One positively charged arginine stands out on this face of the target. It sits in a strand near the end of the chain, with a negatively charged glutamate two positions before it and greasy residues close by. A binder here has to satisfy opposite charges and oily patches side by side. The target is a phosphoesterase from Alkalibaculum, and the binder is a 70-residue miniprotein that meets it with a helix and the edge of a strand. All structures and outcomes below are computed, not measured: a model generated the interfaces, and scoring them gave the predicted effects on binding.

Target sequence: MKILVFSDSHGNLFRAKKILEICKDVDLIFHLGDNVRDAIKIQEMVSCPVKYVKGNTDLCEGPLEIIEDICGKRFFLTHGHQYRIKLDLNNLYYAAQEKKADVVLFGHSHVPYQEIVNGILFLNPGSIGDKRWQPKETYGVIEITESGLLEARILDV

Starting binder sequence: MSEAARRRREAMVERLREFIREGARSAPIMLSSKYVRVESFEEGDFTIYVYFDEDDNPVAALAQRRPRHQ

In silico complex, binder last:
């Protein structure tokens, strides 16, 4: 099971297209918002499901959060703006525990981030379209093996 | 720590080194969320964490690139 994680594309899909051309055997793509329109365009380019949540600049219809059970792991997807993640992650940590998440995928800050807190993996893939002060745009890859082992990475484009 | 647990720890760390060689900024490996002890060591620009359950079995690991600036 191989999952690509994109966030904060902000209308710039050049780098996402590049990654989609070189990545093989992708089973699922998550887009964490800003902007949902970009996730819809990505769905047009791929045969696997693309699932998305709304970011703070998205005015369209769509979910603010998703809870998805994948290969025995509970994924909680949020853009994160409603949890004020630019201040700190405490509200997001409490929400993740309440939802009994195994993995939390969030965006908004444009800063790639991973941490294991109380057995929960928190992953922000950074921005695929607008790096801000980061050296490069980034994205996430999550793999769950046959044995249920979860491996993840944050990669430069 | 049993011999099997030691081998699993070594395999997890080598897998993290593979991800580092592929250019990852950070990489977790998780088998279980239930741990009681964490050890860490530095390797190049990375800190490597290994998480152990109450029976001293490694159940997760993480490679994290250290920030260059404060």
């Amino acid at each position: 099971m191989k999952i690509l994680v994109f966030s904060d594309s902000h209308g710039n899909l050049f780098r996402a297209k590049k990654i989609l051309e070189i990545c093989k055997d992708v089973d699922l793509i998550f887009h964490l918002g800003d902007n949902v329109r970009d996730a819809i365009k990505i769905q047009e380019m791929v045969s696997c499901p693309v699932k998305y949540v709304k970011g703070n600049t998205d005015l369209c219809e769509g979910p603010l959060e998703i809870i998805e059970d994948i290969c025995g792991k509970r994924f909680f997807l949020t853009h994160g703006h409603q949890y004020r993640i630019k201040l700190d992650l405490n509200n997001l940590y409490y929400a993740a525990q309440e939802k009994k998440a195994d993995v939390v995928l969030f965006g908004h800050s444009h800063v790639p981030y991973q941490e294991i807190v109380n057995g929960i993996l928190f992953l922000n893939p950074g921005s695929i379209g607008d790096k801000r002060w980061q050296p490069k745009e980034t994205y996430g890859v999550i793999e769950i093996t046959e044995s249920g082992l979860l491996e993840a990475r944050i990669l430069d484009v | 720590m049993s011999e099997a647990a030691r081998r699993r720890r070594e395999a997890m760390v080598e897998r993290l080194r593979e991800f580092i060689r592929e250019g990852a900024r950070s990489a977790p490996i998780m088998l279980s969320s239930k741990y009681v002890r964490v050890e860490s060591f530095e390797e190049g620009d990375f800190t490597i964490y290994v998480y152990f359950d109450e029976d001293d079995n490694p159940v997760a690991a993480l490679a994290q690139r250290r920030p260059r600036h404060q």

The arginine is the target's R153 and the glutamate is E151. In the starting model, the binder's helix 1 reaches both through R15, F19 and E22. Its strand 1, from R25 to M30, pairs with the target strand through I154, A152 and L150. The target's Q114 lies along the other side. Each trial changes the incumbent, the best design so far.

### Trial 1: A27R

Could A27R give the binder a tighter hold on the target? A27 sits in the binder's strand 1, against the target's R153. No, a far looser hold is predicted, and the incumbent stays. The model finds no reliable placement for R27. A likely reason is charge: the substitution brings a second positive group towards R153.

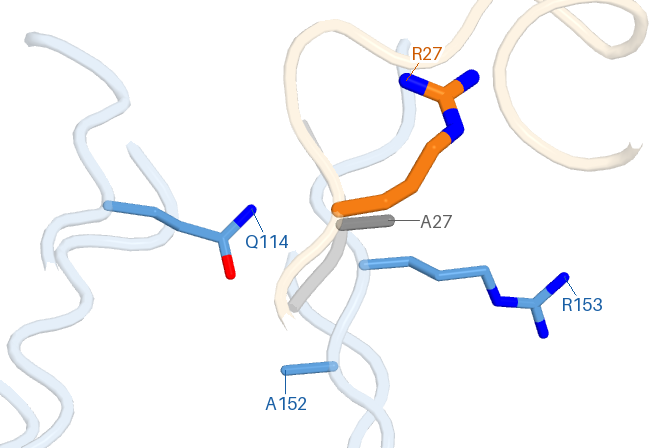
A27R in close-up, with the old side chain in gray, the new one in orange and the target's Q114, A152 and R153 in blue. The close-ups each come from a single predicted structure, whose polar contacts are dashed; the discussion ignores those that don't recur across predictions.

### Trial 2: Q64K

Were the binder to carry Q64K, how would it fare against the incumbent? Q64, in strand 4, uses its side chain to hydrogen-bond the backbone of the target's Q114. It would likely be on par, so the incumbent stays. K64 is modelled in a salt bridge with the target's E115, and this opposite-charge pair may make up for the lost hydrogen bond.

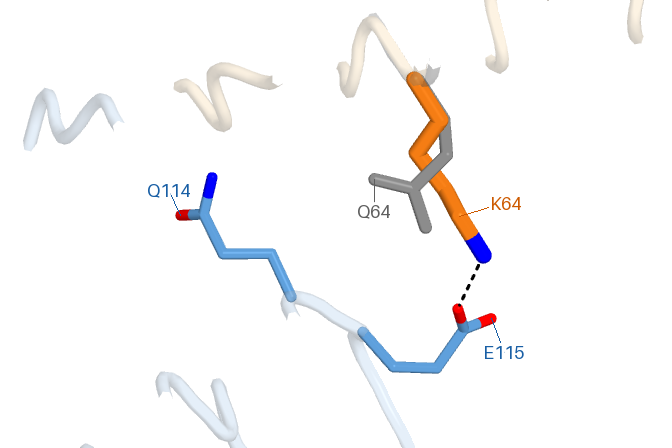
Q64K beside the target's Q114 and E115.

### Trial 3: R15Q

If we introduce R15Q, should we expect the binder to improve? R15, in helix 1, lies against the target's E151 and forms a salt bridge with it. No, expect a steep decline; the incumbent is kept. Q15 has no dependable modelled position. Glutamine is polar but uncharged, so it probably can't replace the attraction to E151.

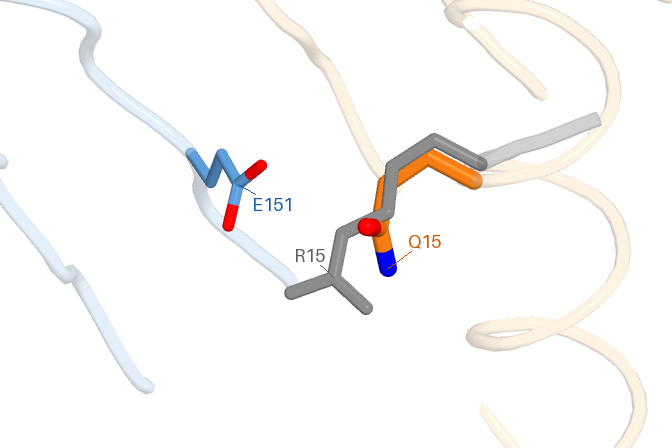
R15Q and the target's E151.

### Trial 4: S26T

True or false: compared with the incumbent, S26T changes binding to the target very little? S26, in strand 1, makes hydrogen bonds to the target's Q114 with both its backbone and its side chain, and pairs backbone to backbone with I154. False; binding is predicted to deteriorate, and the incumbent holds. The placement of T26 is uncertain. Threonine keeps the hydroxyl, so its extra bulk is the likelier problem.

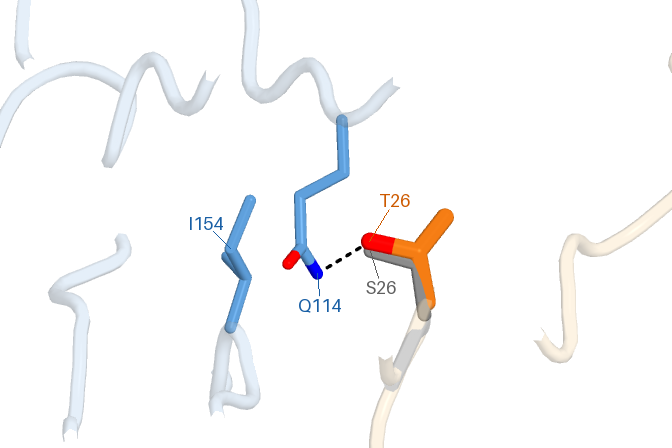
S26T next to the target's Q114 and I154.

### Trial 5: F19W

Does F19W weaken or strengthen the binder's association with the target? F19, in helix 1, rests its ring on the target's E151 and R153. It weakens it, by prediction, and the incumbent remains. The model can't settle where W19 goes. Tryptophan is still aromatic but larger, so it may simply be too big for this spot.

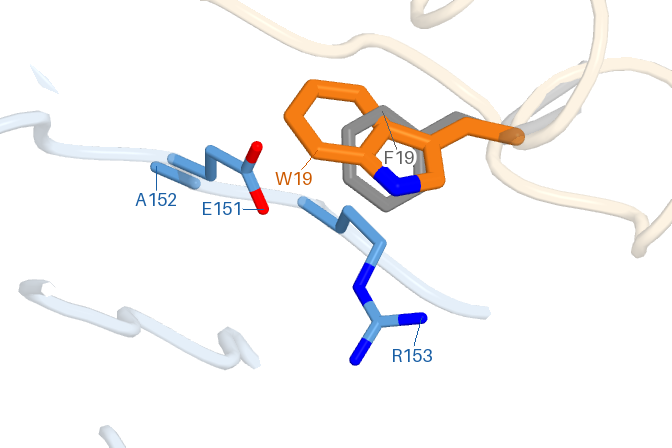
F19W near the target's E151, A152 and R153.

### Trial 6: R15V + S26A

Could R15V + S26A together give a tighter hold? R15 provides the salt bridge to the target's E151, while S26 bonds to Q114 and pairs with I154. No, a looser hold is predicted, and nothing is carried forward. Neither new residue is placed with confidence. V15 has no charge to offer E151, which fits the earlier loss with R15Q, but the share due to S26A can't be separated.

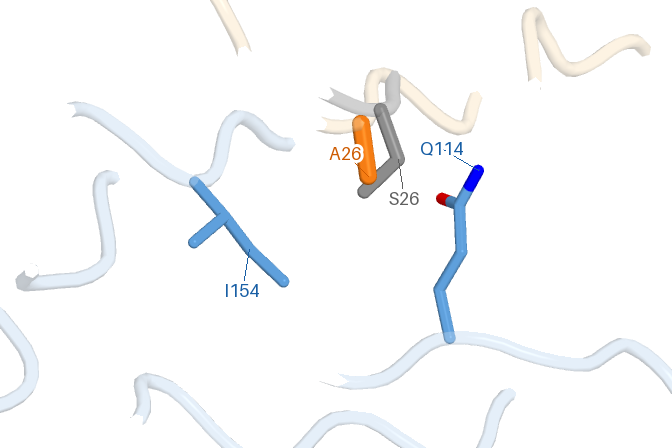
The S26A half of the pair, with the target's Q114 and I154.

### Trial 7: E22D + A27V

How would a binder carrying E22D + A27V compare with the incumbent? E22, in helix 1, forms a salt bridge with the target's R153, and A27 packs against that same residue. It would likely be worse, so the incumbent stays. Both replacements lack a trustworthy pose. Aspartate keeps the negative charge on a shorter arm and valine adds bulk; either could hurt, and this trial doesn't say which does.

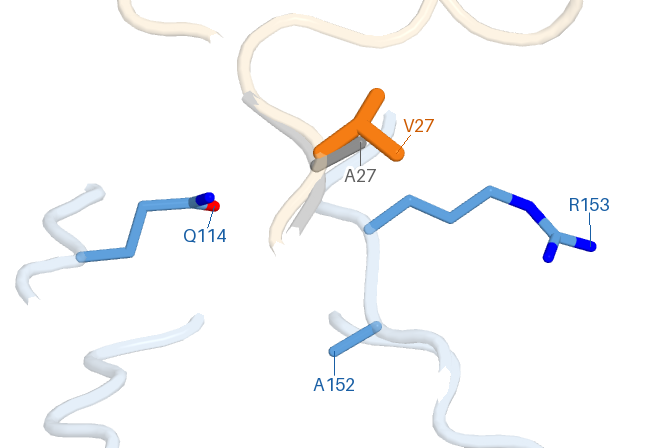
The A27V half of the pair, with the target's Q114, A152 and R153.

### Trial 8: L31Y

Should we expect L31Y to improve the binder? L31, in the loop after strand 1, packs against the target's L149. No, expect no meaningful change; the incumbent is retained. Y31 is modelled against L149 as well. Both side chains can cover a greasy neighbor, which probably explains the tie.

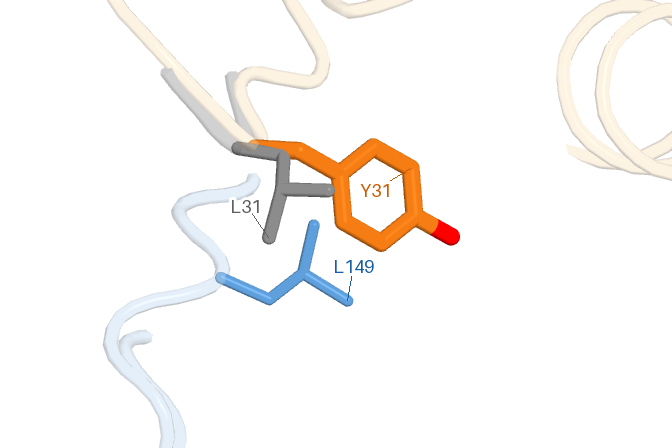
L31Y against the target's L149.

### Trial 9: A24P

True or false: A24P makes very little difference to binding? A24 sits in the loop just before strand 1 and only grazes the target's R153, I154 and L155. False; binding is predicted to deteriorate badly, and the incumbent stands. P24 has no reliable placement. Such light contacts don't account for so large a drop, though proline's greater size may play a part.

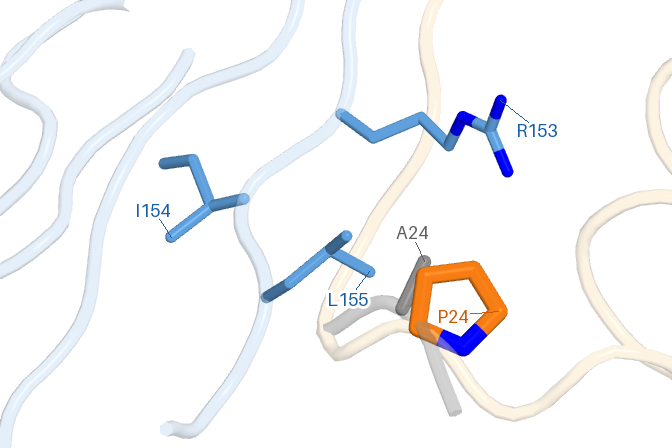
A24P with the target's R153, I154 and L155.

### Trial 10: F19Y

Does F19Y weaken or strengthen the association? F19 still has its ring against the target's E151 and R153. It weakens it, according to the prediction, so F19 stays. The pose of Y19 is unclear. Tyrosine is phenylalanine plus a hydroxyl, so the added polar group is the probable cause.

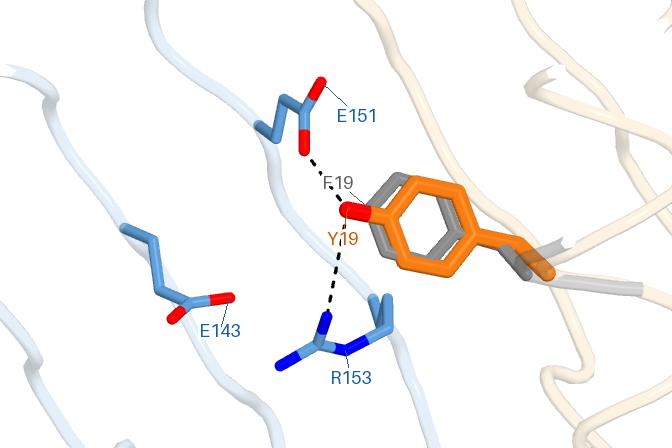
F19Y with the target's E143, E151 and R153.

### Trial 11: S26P + Q64N

Could S26P + Q64N tighten the hold? Both original residues hydrogen-bond to the target's Q114, and S26 also pairs with I154. No, the predicted hold is looser, and the incumbent is unchanged. Neither new side chain is placed confidently. Proline has no hydroxyl and asparagine is shorter than glutamine, so contact with Q114 may suffer at both positions, but the two effects can't be told apart.

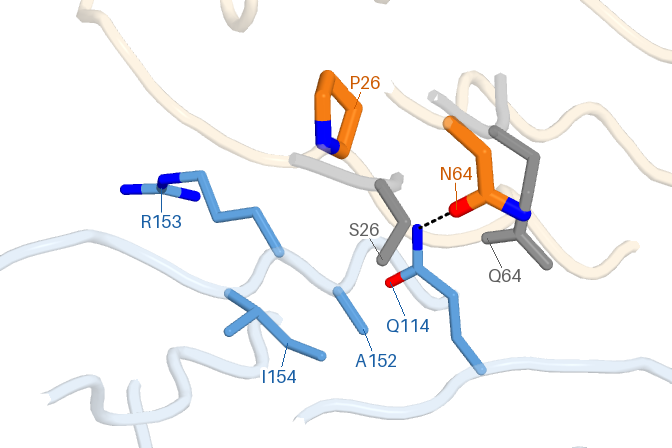
S26P + Q64N around the target's Q114, A152, R153 and I154.

### Trial 12: S26G

How would the binder fare with S26G? The substitution removes the S26 side chain, and with it the hydroxyl that can reach the target's Q114. It is likely far better than the incumbent, so G26 is carried forward. G26 keeps its backbone pairing with I154, A27's backbone now bonds to Q114, and R25 packs on I154 and D156. Some packing elsewhere is lost. Less bulk may let the strand sit better, which agrees with the loss seen for threonine.

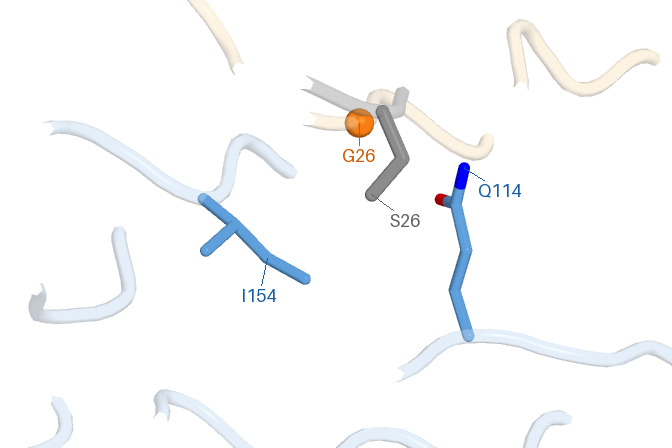
S26G beside the target's Q114 and I154.

### Trial 13: S33D + Q64L

If we add S33D + Q64L to the new incumbent, should we expect improvement? S33, in a loop, packs on the target's G119, and Q64 hydrogen-bonds to Q114. No, expect a sharp decline; the incumbent stays. D33 still touches G119 but lies close to the target's D102, while L64 packs on Q114 without the hydrogen bond. Repulsion between the two aspartates is a plausible cause, though Q64L may share the blame.

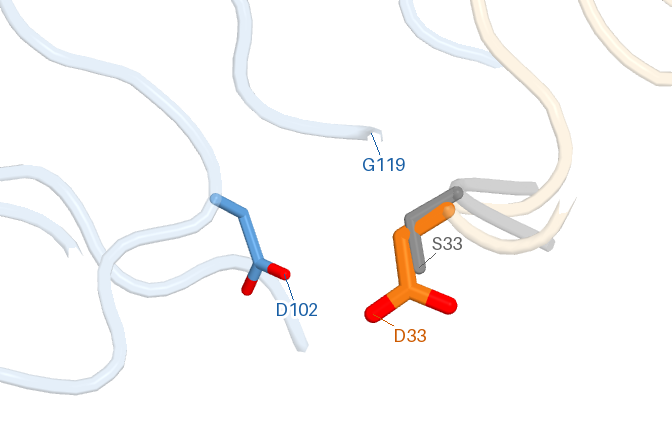
The S33D half of the pair, with the target's D102 and G119.

### Trial 14: P28V

True or false: P28V leaves binding much as it was? P28, in strand 1, packs on the target's L121 and A152 and pairs with A152 through its backbone. False; binding is predicted to improve, and V28 joins the incumbent. V28 keeps the backbone pairing and packs on L121 and Q114. Valine is another nonpolar side chain, which suits L121, but other contacts are both gained and lost, so the reason for the gain isn't clear.

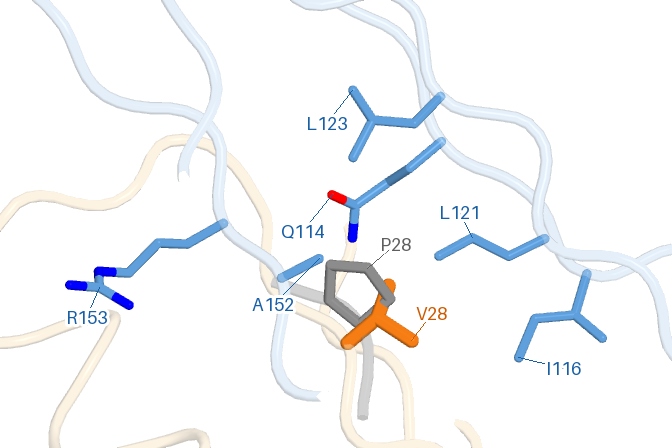
P28V among the target's Q114, I116, L121, L123, A152 and R153.

### Trial 15: S33P

Does S33P weaken or strengthen the association? S33 packs on the target's G119. It is predicted to do neither, so S33 stays. P33 rests on G119 too, and with no charge added near D102, a similar result is unsurprising.

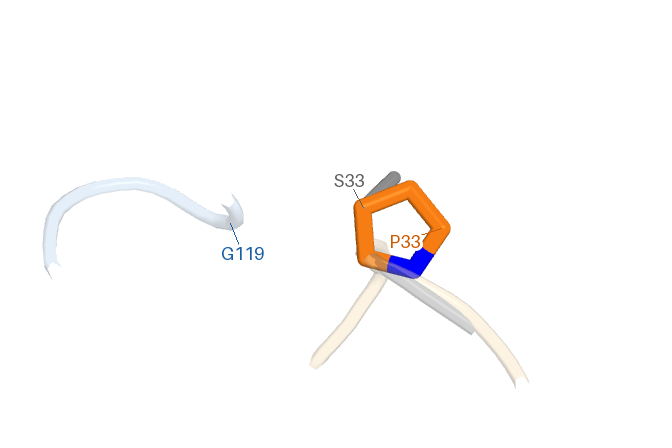
S33P and the target's G119.

### Trial 16: G26S + Y35V

Could G26S + Y35V give a tighter hold? G26 pairs with the target's I154 through its backbone, and Y35, in a loop, packs on I116 and G119. Yes, a tighter hold is predicted, and both substitutions are carried forward. S26 keeps the I154 pairing and regains a hydrogen bond to Q114, while V35 touches only G119. The salt bridge from E22 to R153 also returns. The regained polar contact may help, but the trial can't divide the credit.

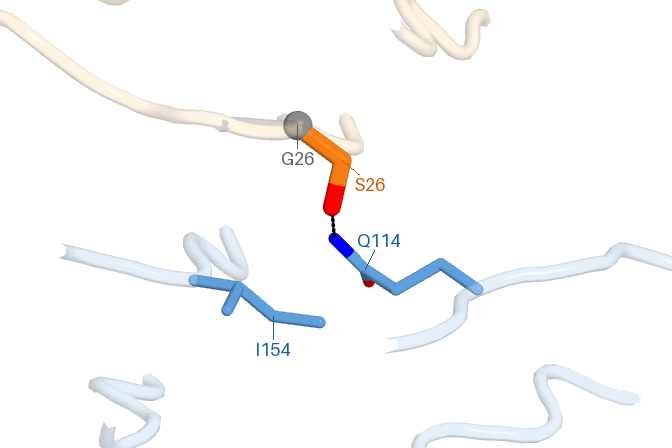
The G26S half of the pair, with the target's Q114 and I154.

### Trial 17: I29P

How would I29P compare with the incumbent? I29, in strand 1, makes only faint contact with the target's L149, L150 and E151. It is likely on par, so the incumbent stays. P29 touches the same three residues just as lightly, leaving little at this position to gain or lose.

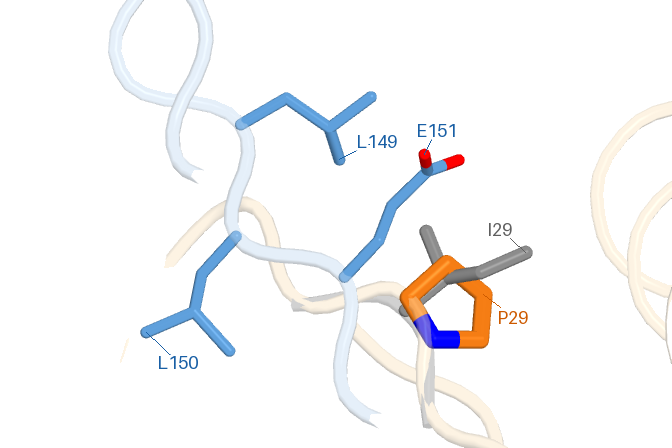
I29P near the target's L149, L150 and E151.

### What this target wants from a binder

The best design is the one from trial 16. It differs from the start by P28V and Y35V, with serine back at position 26, and is predicted to bind far better than the starting design.

Final binder sequence: MSEAARRRREAMVERLREFIREGARSAVIMLSSKVVRVESFEEGDFTIYVYFDEDDNPVAALAQRRPRHQ

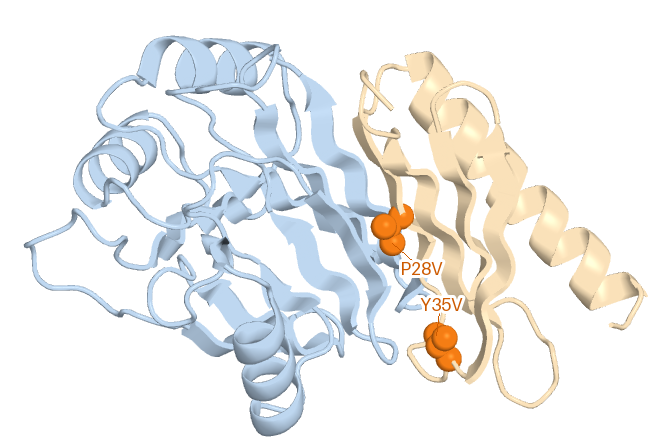
The whole final complex, with the target in pale blue, the binder in pale orange and the side chains that differ from the start as orange spheres.

The predictions favor a helix that matches the target's charges. Position 15 wants a positive side chain facing E151, and position 22 appears to want glutamate facing R153, though E22D was tried only alongside A27V. Between them, position 19 favors a plain phenylalanine: both the larger and the more polar aromatic ring lose.

Along strand 1, small residues are favored near R153. Alanine is the best choice tried at 24 and 27, and a positive charge at 27 is best avoided. Position 26 is subtler. Threonine loses, while glycine and serine each appear in an improved design, serine only together with Y35V. Valine is favored at 28, over the nonpolar L121. R25, which bridges to D156, was never varied, so its importance is inferred from its contacts alone.

The edges are more forgiving. Position 31 accepts leucine or tyrosine against L149, and position 29 tolerates proline. Position 33 takes serine or proline, but a negative charge near D102 looks risky. At 64, glutamine or lysine serves equally well, while asparagine and leucine appear only in losing pairs.